The target was an XRE family transcriptional regulator from Bacillales.

Target sequence: MPINGYPKFKSYLVEFGIRQEEVAEILGMSREKLNTILNGRRNADFSMSEIIVLADRFKWSPEDVDRIFFTQNVANMQR

Starting antibody Fv, numbered sequentially along each chain: VH: EVKLEESGGGLVQPGGSMKLSCVASGFNQLPYIMNWVRQSPEKGLDWVAEIKKTLDGIVTHYAESVKGRFTISRDDSKNSVYLQMNNLRPEDTGIYYCTPNEFDKNYWGQGTLVTVSA VL: DVVMTQTPLSLPVSLGDQASISCRSSQSLLDTFGIIQLHWFLQKPGQSPKLLIYKASNRASGVPERFSGSGSGTDFTLKISRVEAEDLGVYFCSQDYQTPWTFGGGTKLEIK

Predicted starting complex, target first:
């Protein structure tokens, strides 16, 4: 569970004009639940199946998935 | 209604150049991955080029048969994809379609015919 | 490149018959996320191709339930439970697992 949420994912959404409401609709979750996950609150996180749905919808490579969901979390844990 | 409209095809001599356009309407935004695919009696359906928005920017890929001669580009402000074709050969003859590979938005237009003949 | 092989090349049927079309890939189309990147298109006479089935088994929007797709690994099947006149045309399988995208040679569904 990432301490600071997913800042690279949030940056990606802003850069490409993807609304958080669109992501919530893709995943079948509330906007509030998504915001909690993106900001790393209340131990909320994506399930693996949710990450796979996003990766397929946005055609991310495994490397992209690693950079968005896993690499920044490792860096944060090292501090 | 969602539509893709290809244009710019026609008759051209070998060695000539041509630019195809594809305009998407009814989309809120142009799909992240757009492709050109062509169809001919000789080769059937034949993928030509891909243009993809990635974390690291815009990336393009080309079929080996067109690499160095064709250039795919996009203009998101105009919901358009382009294919610049240089040094055309008779084997480039076919109907050219633009198409996304986002399956909630995977549409094919009517195509635009390119004929390369002396 | 991934080679896509379709059989049969021509499939004559009577209206109301079941039809079955096979597609075989030269390598697995299952990606690292567990998603099969195999798709089926129908091209009716004088028209552009239209998506019919995506990711092996999912019907595209507006596609009747008489169409179904199945298969895994390298062997895939498209079935039409009761052929109607509007189903006539050429069926293509395709893969976008990797570039270059490749297509089967097509199966022409036609009346006996």

All structures and effects on binding described here came from computation rather than measurement.

The first variant carried VH Y32I, at a CDR-H1 tyrosine that packed against target Ile18 and Phe58. The mutation was predicted to boost binding and was carried into the parent sequence. Isoleucine kept both contacts, and the backbone of VH Lys53 gained a hydrogen bond to target Tyr12. A compact aliphatic side chain may have suited this hydrophobic patch better, letting the neighboring loop settle.

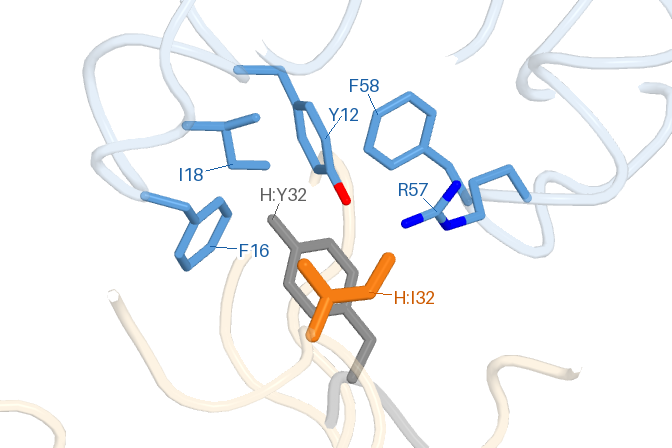
VH Y32I near target Tyr12, Phe16, Ile18 and Phe58, with the old side chain in gray, the new one in orange and target residues in blue. Here and below, any dashes link polar atoms that lie close in one sampled model; the text follows the consensus of the predictions, so the two can differ.

VL F33W enlarged a CDR-L1 ring that lay against target Ile52, Ala55, Ser61, Pro62 and Val65. The predicted effect was neutral, and the parent sequence stood. Tryptophan added a hydrogen bond to the backbone of target Trp60 but lost Ser61, while VL Thr32 lost its packing on Pro62. These changes probably offset one another.

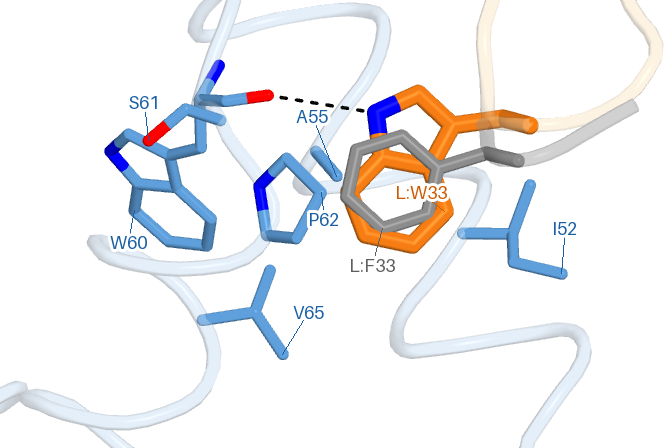
VL F33W among target Ile52, Ala55, Trp60, Ser61, Pro62 and Val65.

In CDR-H2, VH G57L replaced a glycine that only grazed target Phe16. It was computed to be strongly unfavorable and was discarded. No reliable complex emerged, so the cause was uncertain, although the loop may have needed glycine's small size or backbone freedom.

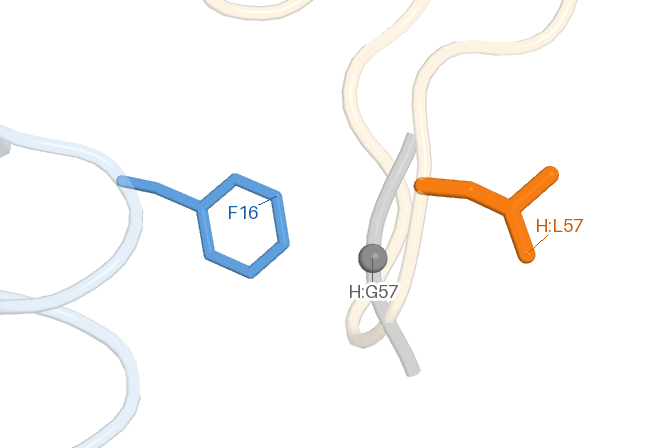
VH G57L beside target Phe16.

VL Y97F removed the hydroxyl from a CDR-L3 tyrosine with no stable target contact. Predicted binding was essentially unchanged, and the mutation was not kept. Phenylalanine likewise stayed out of the interface.

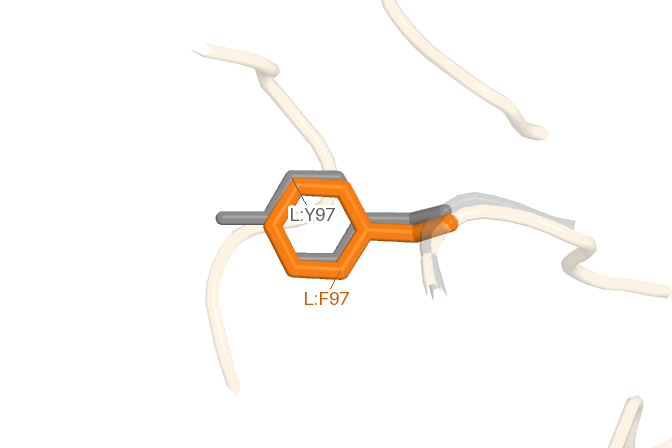
VL Y97F, with no target residue close enough to show.

The next variant, VL Q37D, altered a CDR-L1 glutamine that hydrogen-bonded to target Asp56. It was predicted to diminish binding and was rejected. Aspartate made no lasting contact, presumably because it was shorter, could not donate the hydrogen bond and faced a negative charge.

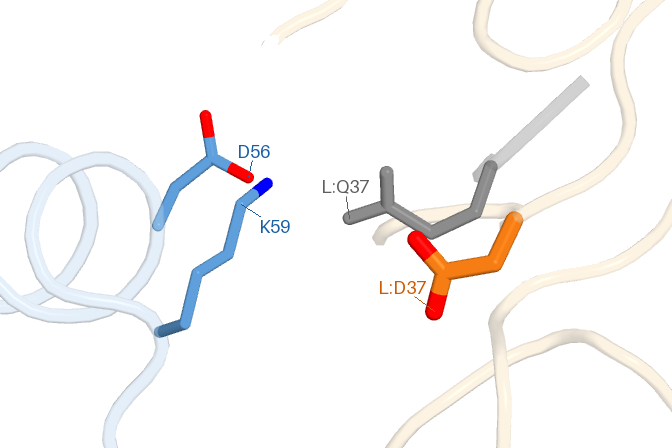
VL Q37D near target Asp56 and Lys59.

VH L55V shortened a CDR-H2 leucine that nestled against target Tyr12, Asp64, Arg67 and Ile68. The predicted effect was negative, so leucine stayed. Valine reached only Tyr12 and Ile68. New contacts elsewhere, from VH Gln29 to target Ile18 and from VL Gln37 to target Lys59, apparently did not make up for the less complete filling of this site.

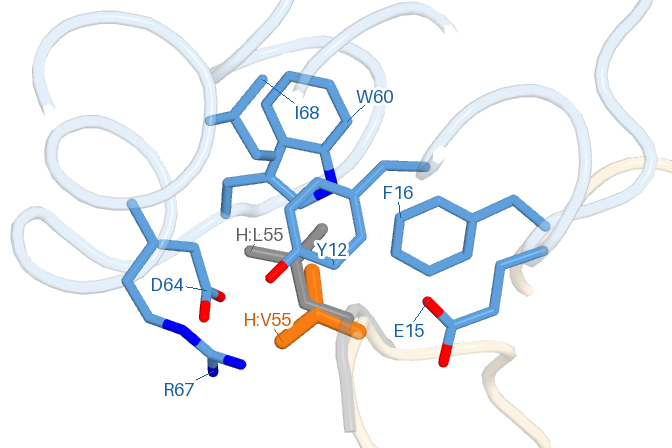
VH L55V among target Tyr12, Asp64, Arg67 and Ile68.

One variant combined VH I33F, VH L55Y and VL F33Y. The original residues packed, respectively, on target Lys59, the site around target Tyr12 and the patch around target Ile52. Together the mutations were predicted to diminish binding sharply, and none was retained. The complex could not be modelled with confidence. Added bulk at several close contacts was a plausible cause, but no single mutation could be blamed.

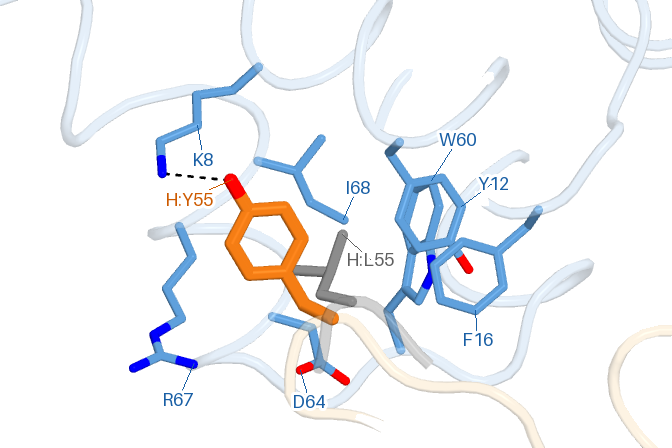
VH L55Y near target Tyr12, Phe16, Asp64, Arg67 and Ile68.

VH D56W replaced a CDR-H2 aspartate that formed a salt bridge with target Arg67 while lying near the like charge of target Asp64. This was computed to be highly unfavorable and was dropped. No dependable pose was found; trading a charge pair for a large ring probably cost more than any relief from repulsion was worth.

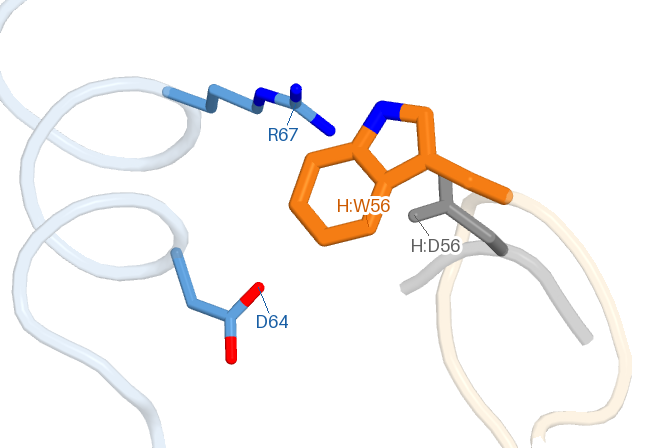
VH D56W beside target Asp64 and Arg67.

In CDR-L2, VL K55Y changed a lysine that was salt-bridged to target Asp56 and close to the positive charge of target Lys59. The predicted effect was strongly negative, and the parent sequence was retained. Tyrosine still packed on and hydrogen-bonded to Asp56, while VH Gln29 lost a hydrogen bond to the backbone of target Gly17. A neutral donor seemed a poor substitute for the charge.

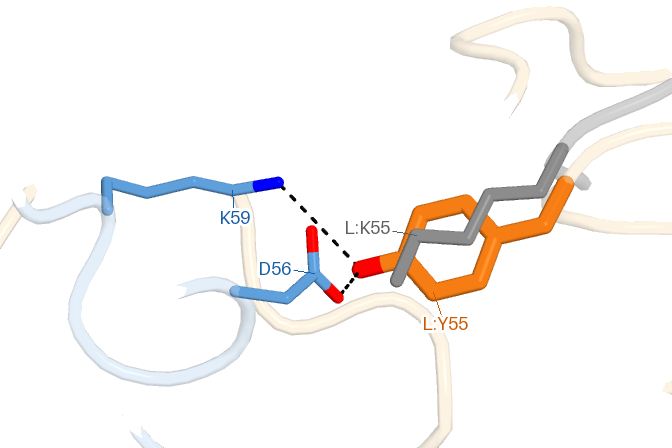
VL K55Y near target Asp56 and Lys59.

VL K55L put an aliphatic side chain in place of the same salt-bridging lysine. It was predicted to diminish binding greatly and was also set aside. No credible pose remained. With the tyrosine result, this suggested that the positive charge facing target Asp56 was what mattered.

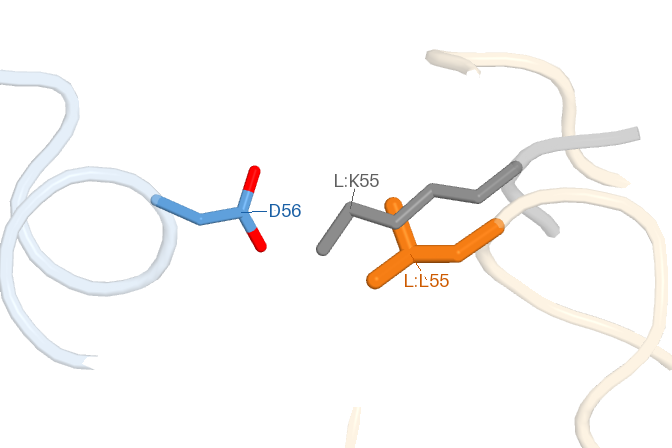
VL K55L beside target Asp56.

VH E102I replaced a CDR-H3 glutamate that both packed on target Arg57 and formed a salt bridge with it. The mutation was computed to be favorable and joined the parent sequence. Isoleucine kept the packing, while VH Ile32 gained contact with target Phe16 and VH Asn101 with target Lys59. VH Lys53 lost its hydrogen bonds to target Tyr12 and Phe16, and VH Lys52 its packing on Lys59. This salt bridge was apparently dispensable, perhaps because nonpolar contact avoided the cost of stripping water from a carboxylate.

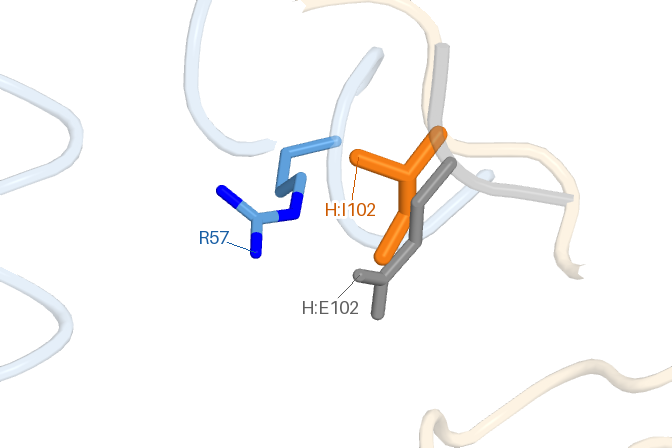
VH E102I beside target Arg57.

VH K52R exchanged a CDR-H2 lysine that hydrogen-bonded to the backbone of target Lys59. The predicted effect was negligible, and the variant was not adopted. Arginine only brushed Lys59, which suggested that the hydrogen bond contributed little.

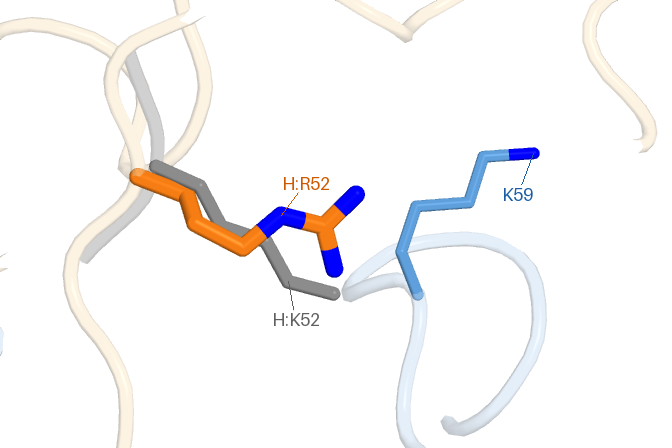
VH K52R beside target Lys59.

VH K52R was then combined with VH I32Y and VH N101R. In the parent sequence, VH Ile32 packed on target Phe16 and Phe58, while VH Lys52 and Asn101 both touched target Lys59. The combination was computed to be very unfavorable and was rejected. It gave no trustworthy pose. Since K52R alone had been neutral, the restored tyrosine or the extra positive charge near Lys59 seemed likelier causes, though they could not be separated.

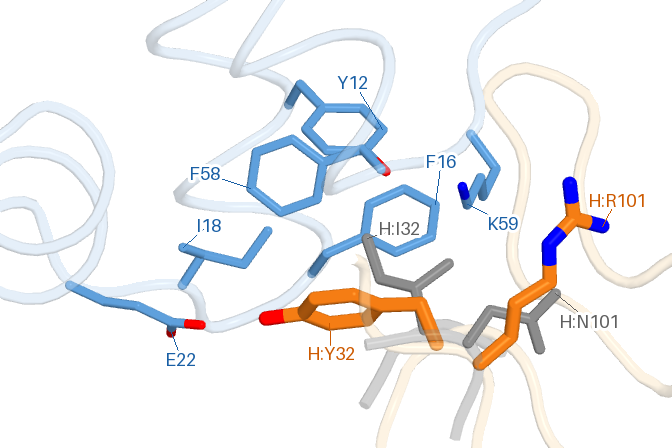
VH I32Y and VH N101R near target Phe16, Ile18, Phe58 and Lys59.

Another variant joined VH K52R with VL T32V and VL F33W. These replaced the lysine bonded to the backbone of target Lys59, a threonine that skimmed target Pro62, and the phenylalanine on the patch around target Ile52. The set was predicted to boost binding and became the parent sequence. Valine packed on Pro62, and tryptophan kept all the phenylalanine's contacts while hydrogen-bonding to the backbone of target Trp60. Arginine again made little contact. The two VL residues may have complemented each other, but T32V was never tested alone, so credit belonged to the combination.

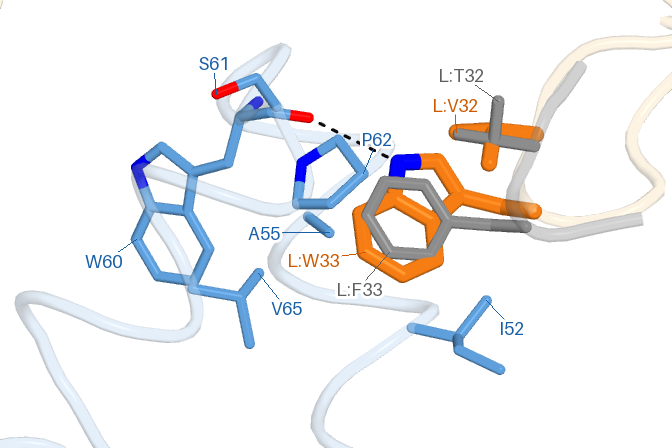
VL T32V and VL F33W among target Ile52, Ala55, Trp60, Ser61, Pro62 and Val65.

VH Q29I changed a CDR-H1 glutamine that rested on target Gly17. The predicted effect was positive, and the mutation was carried forward. Isoleucine itself made no persistent target contact. Instead, VH Leu30 gained packing on target Phe16, and VH Pro31 on Phe16 and Ile18, while VH Asn28 and Ile32 lost contact with target Arg19 and Phe16, respectively. The benefit was probably indirect, arising from a repositioned loop.

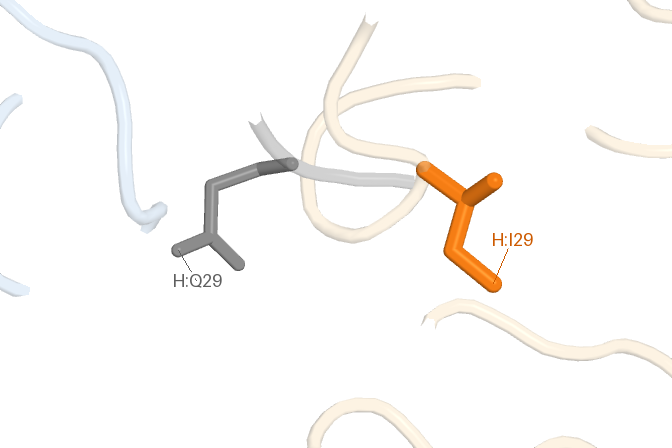
VH Q29I, with the old binder laid onto the new pose and no target residue close enough to show.

VH N28A, P31D and D56K were introduced together. The asparagine had hydrogen-bonded to the backbone of target Gly17, the proline had packed on target Phe16, Ile18 and Phe58, and the aspartate had paired with target Arg67. The variant was predicted to diminish binding substantially and was discarded. Alanine lost the hydrogen bond, and the new lysine faced Arg67 with a like charge. The new aspartate bridged to target Arg57 but left Phe16 and approached the negative charge of target Glu22. VH Lys53 also lost its salt bridge to target Glu15. Any of these changes could have contributed.

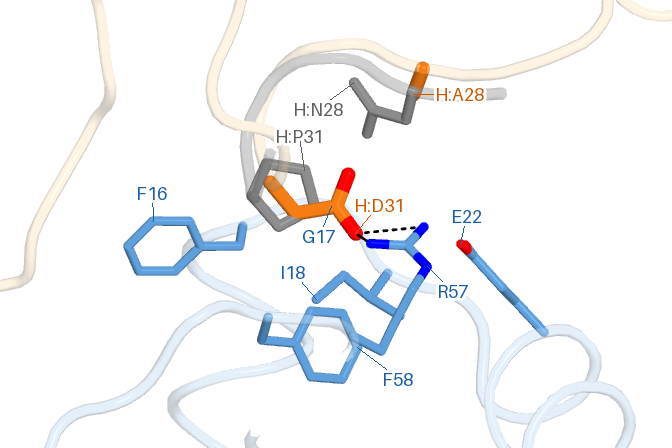
VH N28A and VH P31D near target Phe16, Gly17, Ile18, Glu22, Arg57 and Phe58.

VH M34I altered a CDR-H1 methionine that did not steadily touch the target. It was computed to be neutral and was not kept. Isoleucine made no stable contact either, consistent with a position outside the interface.

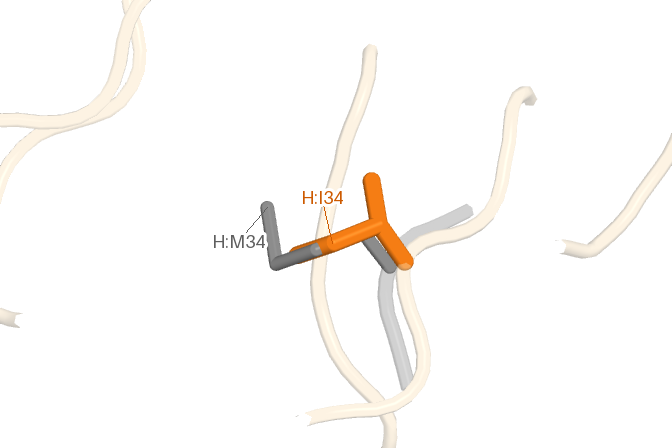
VH M34I, with no target residue close enough to show.

VH R52K reverted an arginine that, in the current parent sequence, hydrogen-bonded to the backbone of target Lys59. Predicted binding hardly changed, so arginine remained. Lysine made no stable contact, again implying that this bond mattered little and that the earlier triple variant owed its gain mainly to the VL mutations.

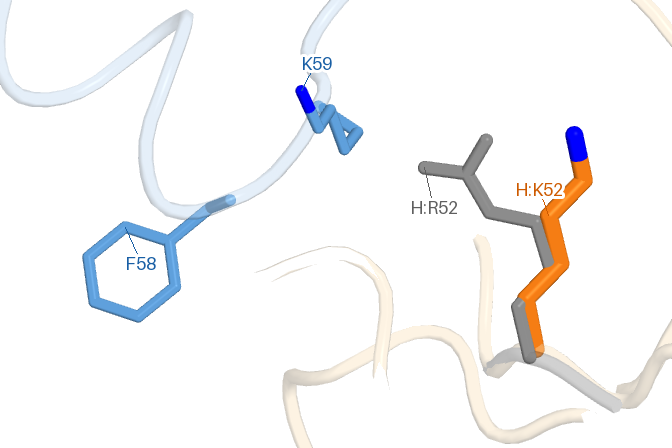
VH R52K near target Phe58 and Lys59.

The best design therefore carried VH Q29I, Y32I, K52R and E102I with VL T32V and F33W. It was predicted to bind far better than the starting antibody, and its interface was modelled with confidence.

Final sequence: VH: EVKLEESGGGLVQPGGSMKLSCVASGFNILPIIMNWVRQSPEKGLDWVAEIRKTLDGIVTHYAESVKGRFTISRDDSKNSVYLQMNNLRPEDTGIYYCTPNIFDKNYWGQGTLVTVSA VL: DVVMTQTPLSLPVSLGDQASISCRSSQSLLDVWGIIQLHWFLQKPGQSPKLLIYKASNRASGVPERFSGSGSGTDFTLKISRVEAEDLGVYFCSQDYQTPWTFGGGTKLEIK

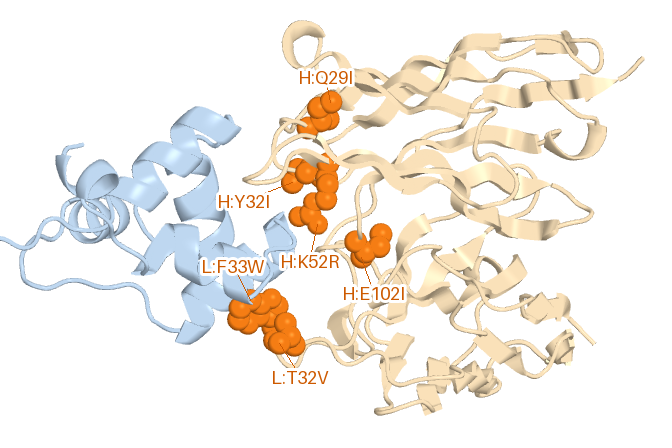
The final complex, with the target in pale blue, the binder in pale orange and side chains that differ from the start as orange spheres.

Overall, the predictions favored nonpolar contact at three sites. VH Leu30, Pro31 and Ile32 covered target Phe16, Ile18 and Phe58, apparently helped by isoleucine at VH position 29. VH Leu55 filled the site at target Tyr12 and Ile68 better than valine did. VL Val32 and Trp33 together covered the patch around target Ile52, Pro62 and Val65.

The predictions also favored a positive VL Lys55 and a hydrogen-bonding VL Gln37 facing target Asp56, and a negative VH Asp56 facing target Arg67. Beside target Arg57, however, isoleucine was preferred to glutamate at VH position 102, and either lysine or arginine served at VH position 52. The changes to avoid were neutral replacements for VL Lys55, an acid at VL position 37, bulky residues at VH positions 56 and 57, and enlarging several close-packed side chains at once.